Target, a DUF2969 domain-containing protein from Enterococcaceae (possibly one domain of it): MKKNKPVEVEIKEVNGHDELLIGKKVIGKVAKTADEKFQVETTDGILGVFKSQDDAYEEVLKHWNLNN

Starting nanobody: QVQLQESGGGLVQAGGSLRLSCAASGRTVYFGAMGWFRQAPGKEREFVATIRRSGGSTYYTDSVKGRFTISRDNAKNTVYLQMNSLKPDDTAVYYCAADLDLDGDGIYEEDADYWGQGTQVTVSS

Predicted complex (target, then binder):
Amino acid sequence: MKKNKPVEVEIKEVNGHDELLIGKKVIGKVAKTADEKFQVETTDGILGVFKSQDDAYEEVLKHWNLNN
Amino acid sequence: QVQLQESGGGLVQAGGSLRLSCAASGRTVYFGAMGWFRQAPGKEREFVATIRRSGGSTYYTDSVKGRFTISRDNAKNTVYLQMNSLKPDDTAVYYCAADLDLDGDGIYEEDADYWGQGTQVTVSS
Repeated sequence: MKKNKPVEVEIKEVNGHDELLIGKKVIGKVAKTADEKFQVETTDGILGVFKSQDDAYEEVLKHWNLNN
Repeated sequence: QVQLQESGGGLVQAGGSLRLSCAASGRTVYFGAMGWFRQAPGKEREFVATIRRSGGSTYYTDSVKGRFTISRDNAKNTVYLQMNSLKPDDTAVYYCAADLDLDGDGIYEEDADYWGQGTQVTVSS
């Protein structure tokens, strides 16, 4: 069953990191660290470091959902 | 625009194998569940297999269980269908699909947000 009004999230590689976007708005950034982990940054600052890229993406999306 | 593109179809003898791939072209979009459907001539499109984004939950229509395996590579935003022990009844156009539902365990045809154009699989006797 489809959730009401799912939102398309685009991922672009920019300057060696990933930006997640809704429309033209960057909602978060994911950067690979030297120890092969993934740092998440949003407009609220650095939210954490995660072991997998998907966990980092999901953290950006969770943060966006809570604040929008 | 985001477009899904299937590849790997073709003609194969019964008992043979094919591996289908489906990847997004254009912008890279975060997909939730992905899956495969097929349509034989004169029939309605039917569900074949689906996989959740984490890769741990898979579901298959009964006629393909044990013969087909769905998998995905999230880094490549790609879904695969390994088709073994092919039968003439597997002849169809195979379509991949993706949804935007972050928490879904699988994809339903009416809920798919993106579809590929299809790839022909023909299994000869």

The site combined an extended stretch of the target, P6 to I11, with a helical face carrying acidic D54, D55 and E58 beside Y57 and L61. All structures and binding effects here were computed rather than measured, and may be mistaken. Numbering is sequential along each chain, not an antibody scheme.

In the starting nanobody's CDR1, T28 and Y30 made backbone hydrogen bonds with target I11 and V9, while R27 formed salt bridges with target E8 and E10. R53 in CDR2 paired with target D54, and CDR3 laid L100 against target P6 and E8, and L102 against target L61.

Round 1 tried V29->K/R53->K/D111->Y, and predicted affinity was lower. V29 had rested on target E8 and R53 had bridged to target D54, while D111 had no stable partner. The variant could not be placed reliably, so its new contacts were unknown.

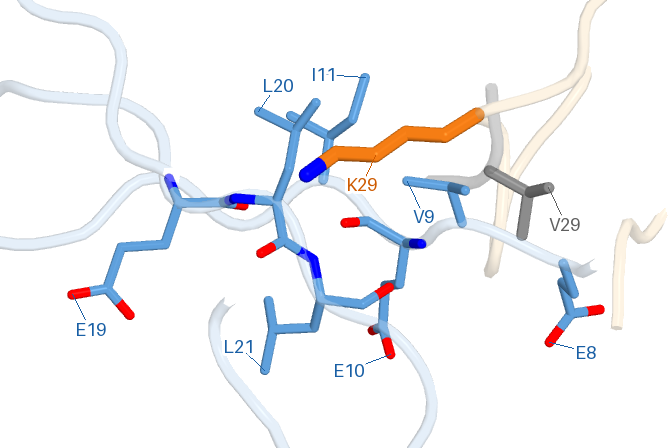
V29->K overlaid on the earlier pose near target E8 and E10, with the old side chain gray, the new one orange and target residues blue. Only one of the repeated predictions is pictured each time, with dashes for its possible hydrogen bonds; the discussion ignores those that don't recur across predictions.

R53->N/Y108->L/D111->E also lowered predicted affinity in round 2. Of the three original residues, only R53 had steadily touched the target. Neutral asparagine cannot form its salt bridge to target D54, a plausible cost, though no dependable pose emerged.

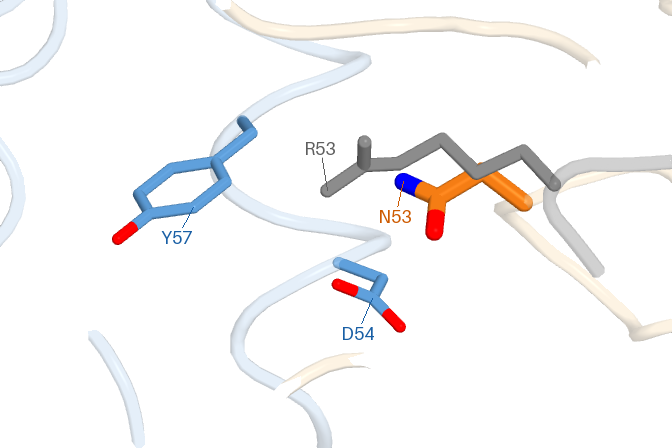
R53->N beside target D54 and Y57.

In round 3, R53->Y/L102->F gave lower predicted affinity. Bulky rings replaced both the charge facing target D54 and the leucine on target L61. With the binding geometry uncertain, either could have been responsible.

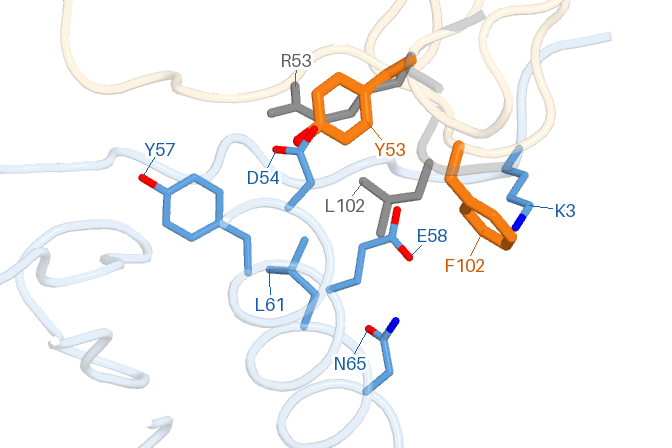
R53->Y/L102->F overlaid on the earlier pose near target D54, Y57 and L61.

Round 4 brought D101->S/D113->A, which raised predicted affinity and became the baseline. D101 had packed against target K3, whereas serine only grazed target K2, and alanine lost D113's faint contact with target P6. The contacts did not explain the gain; shedding two negative charges near an acidic site may have helped.

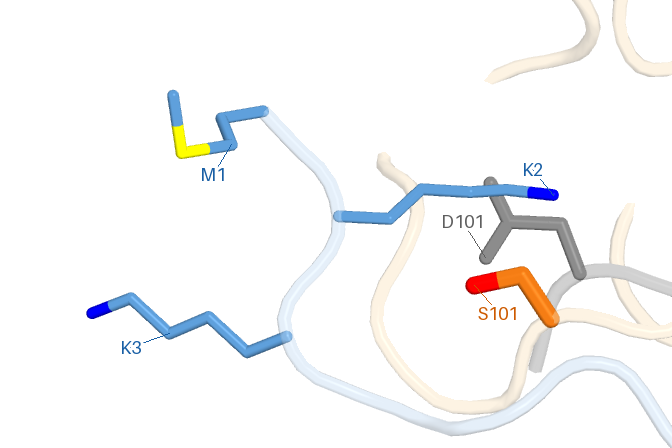
D101->S beside target M1, K2 and K3.

With R27->N/Y30->M/L102->N in round 5, predicted affinity was much lower. The mutations removed the charge pairing with target E8 and E10, the ring lying against target V9, I11, Y57 and L61, and the leucine on target L61. No trustworthy pose remained to separate these losses.

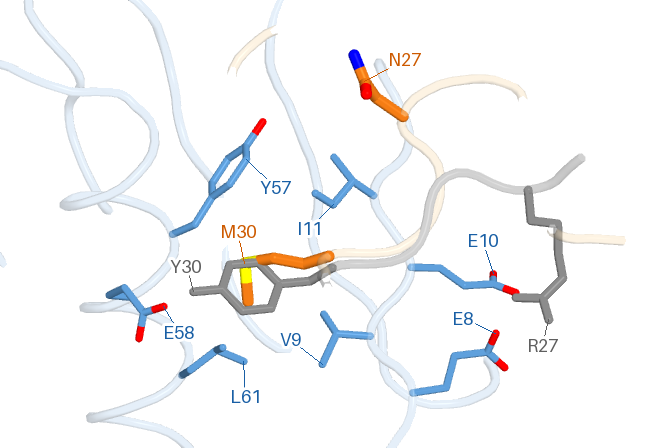
R27->N/Y30->M near target E8, E10, Y57 and L61.

Round 6 tested L100->F/Y108->R; predicted affinity was higher, and both were carried forward. In the baseline, L100 had packed only against target E8, but phenylalanine covered target P6, V7 and E8, suggesting that a broad ring suited this extended stretch. R108, like the tyrosine before it, had no lasting contact.

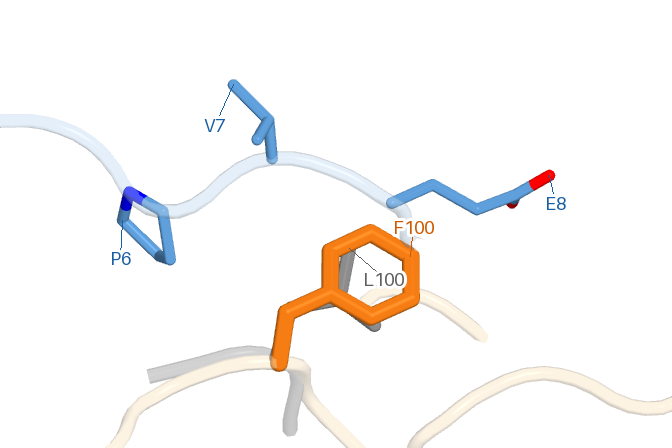
L100->F beside target P6, V7 and E8.

T28->S/F100->L, in round 7, left predicted affinity far lower. Serine kept the backbone bond to target I11, while leucine held target P6 and E8 but lost V7. The smaller footprint may have mattered, as may the loss of threonine's branching, which favors extended backbones.

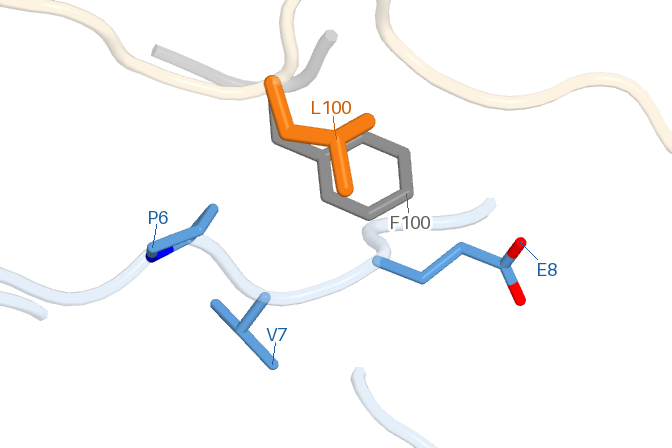
F100->L beside target P6, V7 and E8.

Round 8 introduced S54->K/F100->K, and predicted affinity fell. K100 reached the same target residues as phenylalanine. In CDR2, K54 still lay against target E58 but lacked serine's hydrogen bond to it. Neither lysine formed a salt bridge, so positive charge alone seemed insufficient.

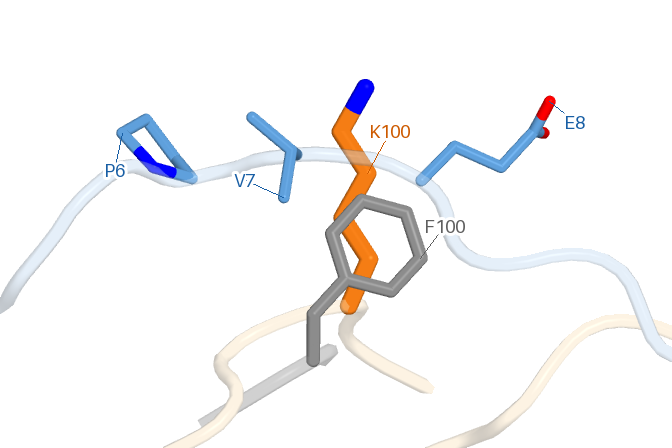
F100->K beside target P6, V7 and E8.

For S54->N/S101->I in round 9, predicted affinity came out lower. Asparagine preserved the hydrogen bond and packing with target E58. S101 had brushed target P6, and isoleucine merely brushed target N4 and P6. These contacts offered little explanation, although a poorly buried hydrophobic group could have been a cost.

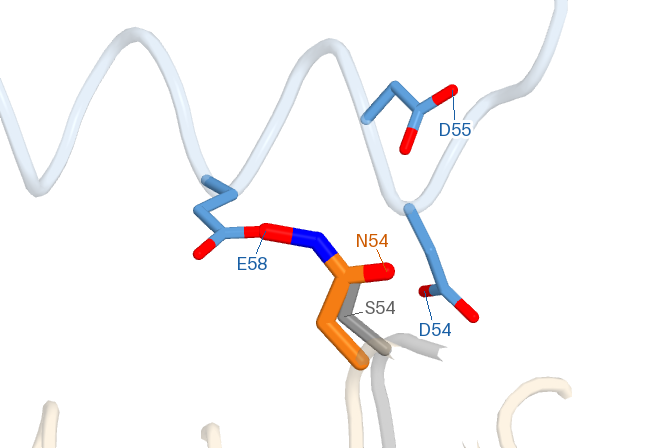
Binder S54->N beside target D54, D55 and E58.

Round 10, T28->N/R108->Y, left predicted affinity essentially unchanged, and the baseline stood. Asparagine retained the backbone bond to target I11, Y108 made no steady contact, and binder R52 gained a salt bridge to target E58. The tolerated return of Y108 hinted that F100 had mattered more in round 6.

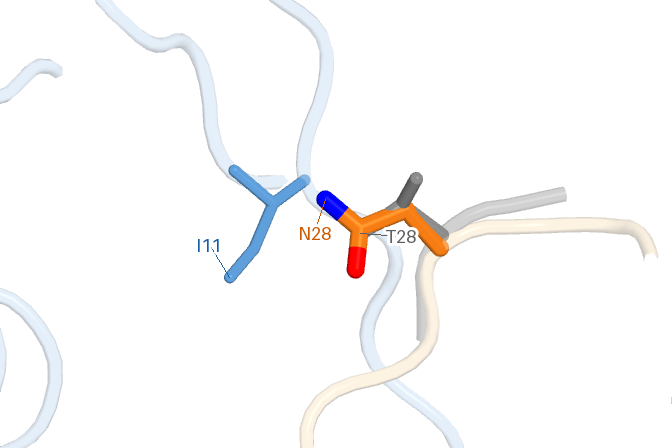
T28->N beside target I11.

After T28->S/F100->Y in round 11, predicted affinity was lower. Serine kept its backbone bond, tyrosine kept the ring's packing and added a hydrogen bond to target E8, and binder R52 bridged to target E58. The contacts thus did not account for the decline. S28, shared with round 7, was a suspect but was never tested alone.

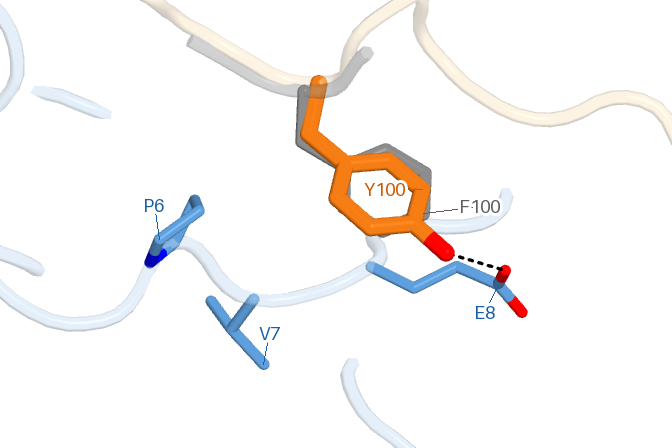
F100->Y beside target P6, V7 and E8.

Round 12 paired V29->I/R108->E, and predicted affinity dropped sharply. The complex could not be modelled with confidence. Isoleucine might have crowded valine's place against target E8, or the charge reversal at binder position 108 might have repelled the acidic site from a distance.

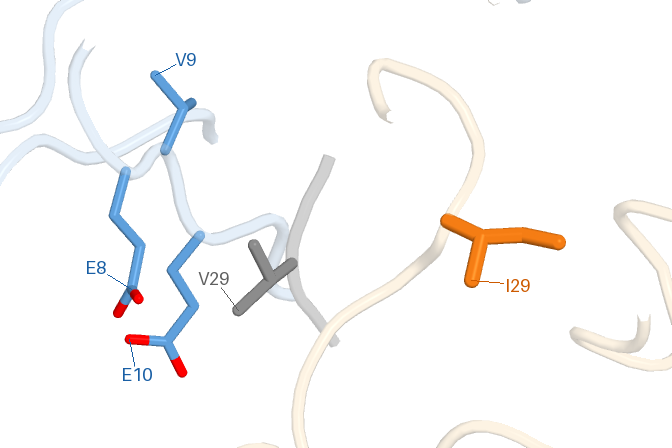
V29->I overlaid on the earlier pose near target E8, V9 and E10.

R27->N/L102->S gave far lower predicted affinity in round 13. As in round 5, the charge facing target E8 and E10 and the hydrophobic partner of target L61 went together, and the pose became uncertain. Keeping binder Y30 was not enough to compensate.

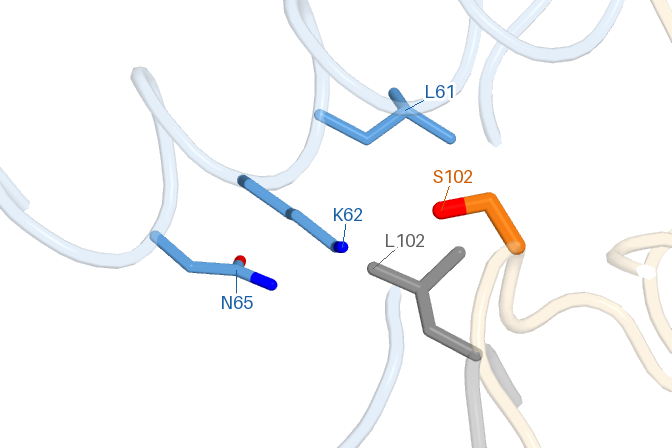
L102->S overlaid on the earlier pose near target L61, K62 and N65.

In round 14, F100->M/L102->I/Y114->H lowered predicted affinity steeply. Methionine only skimmed target V7 and V9, and histidine lost Y114's hydrogen bond to target E8. Isoleucine kept target L61 and added K62, so CDR3's looser hold on the extended stretch seemed the likelier cause.

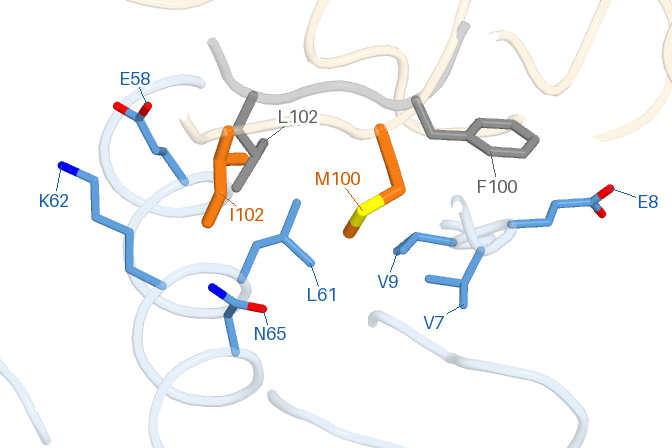
F100->M/L102->I near target V7, V9, L61 and K62.

Round 15 made R27->K/G106->L, and its higher predicted affinity set a new baseline. Lysine kept the salt bridge to target E8 and still lay against target E10, though without bridging to it. Binder position 106 had no stable contact before or after, and Y30 lost its packing against target I11. Nothing in these contacts explained the improvement.

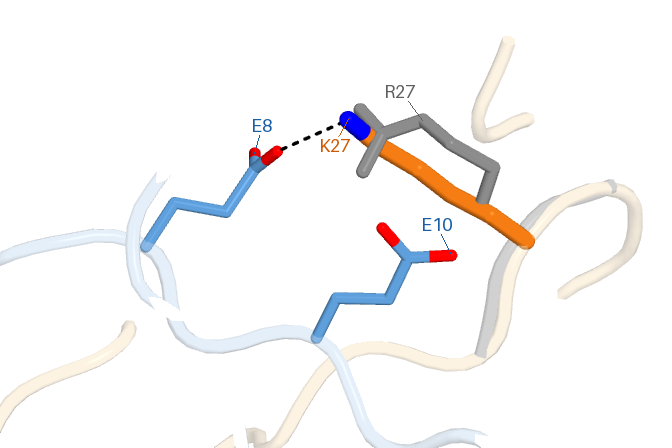
R27->K beside target E8 and E10.

With R53->F/F100->L in round 16, predicted affinity was much lower. Phenylalanine could not replace the salt bridge to target D54, and the ring covering target P6 to E8 was gone too. As with every other variant lacking R53, no reliable pose was found.

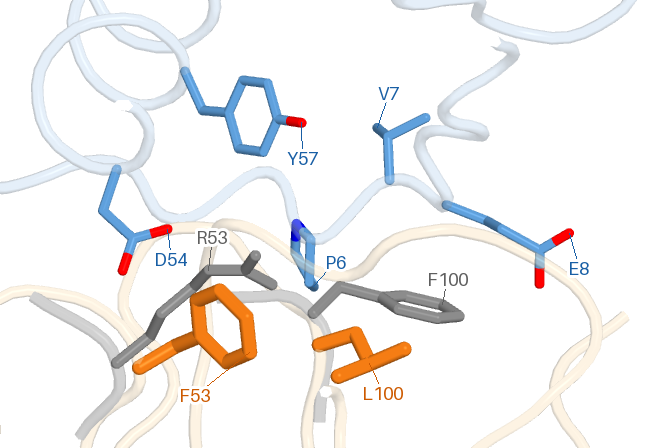
R53->F/F100->L overlaid on the earlier pose near target P6, E8, D54 and Y57.

Round 17 combined S54->N/F100->L/E109->P; predicted affinity rose, and all three were kept. Binder S54 had hydrogen-bonded only to target E58, whereas N54 bonded to target D55 and E58 and packed against target D54 and E58. Leucine gave up target V7, but binder Y30, S101 and L102 gained packing against target I11, P6 and E58, respectively. P109, like the glutamate it replaced, had no steady partner. Since S54->N and F100->L had each appeared in losing variants, context probably mattered, perhaps through proline stiffening CDR3 or removing a negative charge.

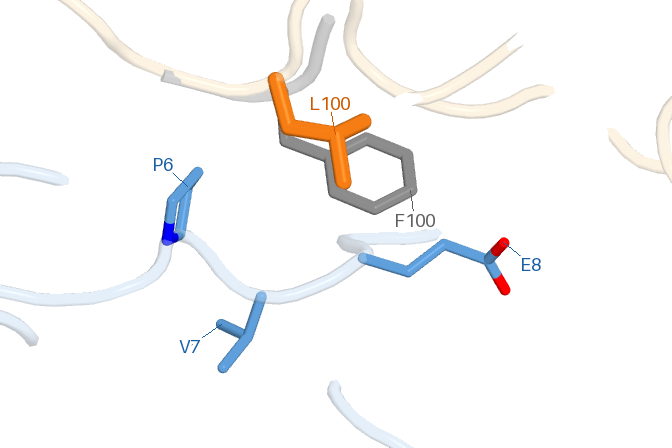
F100->L with target P6, V7 and E8.

The round 17 design was the best overall, with far higher predicted affinity than the start and an interface modelled with moderate confidence. It carried R27->K/S54->N/D101->S/G106->L/Y108->R/E109->P/D113->A.

Its sequence: QVQLQESGGGLVQAGGSLRLSCAASGKTVYFGAMGWFRQAPGKEREFVATIRRNGGSTYYTDSVKGRFTISRDNAKNTVYLQMNSLKPDDTAVYYCAADLSLDGDLIRPEDAAYWGQGTQVTVSS

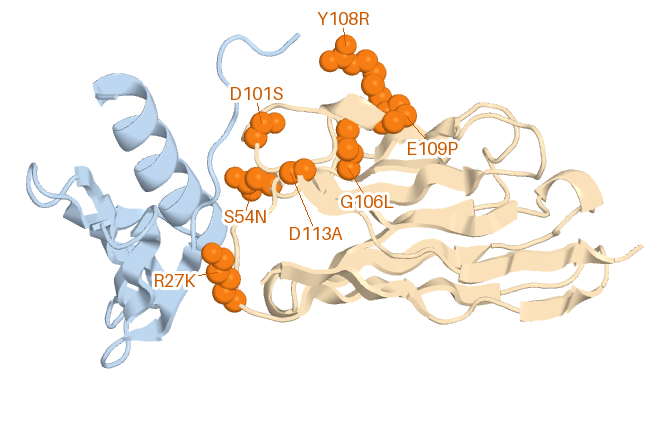
The whole final complex, with the target pale blue, the binder pale orange and side chains that differ from the start as orange spheres.

The predictions favored a binder that paired its CDR1 backbone, at positions 28 and 30, with target I11 and V9, and met the target's acids with well-placed partners. That meant lysine or arginine at 27 for target E8, arginine at 53 for target D54, a compact hydrogen-bonding residue at 54 for target E58 and, with asparagine, sometimes D55, and tyrosine at 114 for target E8. For packing, they favored binder V29 against target E8, Y30 and L102 around target L61, and phenylalanine or, in the final context, leucine at 100 beside target P6.

They disfavored variants that replaced R53, even with lysine, put serine at 28, or neutralized position 27 while making 102 polar. Removing acidic residues from CDR3 accompanied two gains, and adding one accompanied a large loss. Because mutations always came in groups, each of these preferences remained an inference.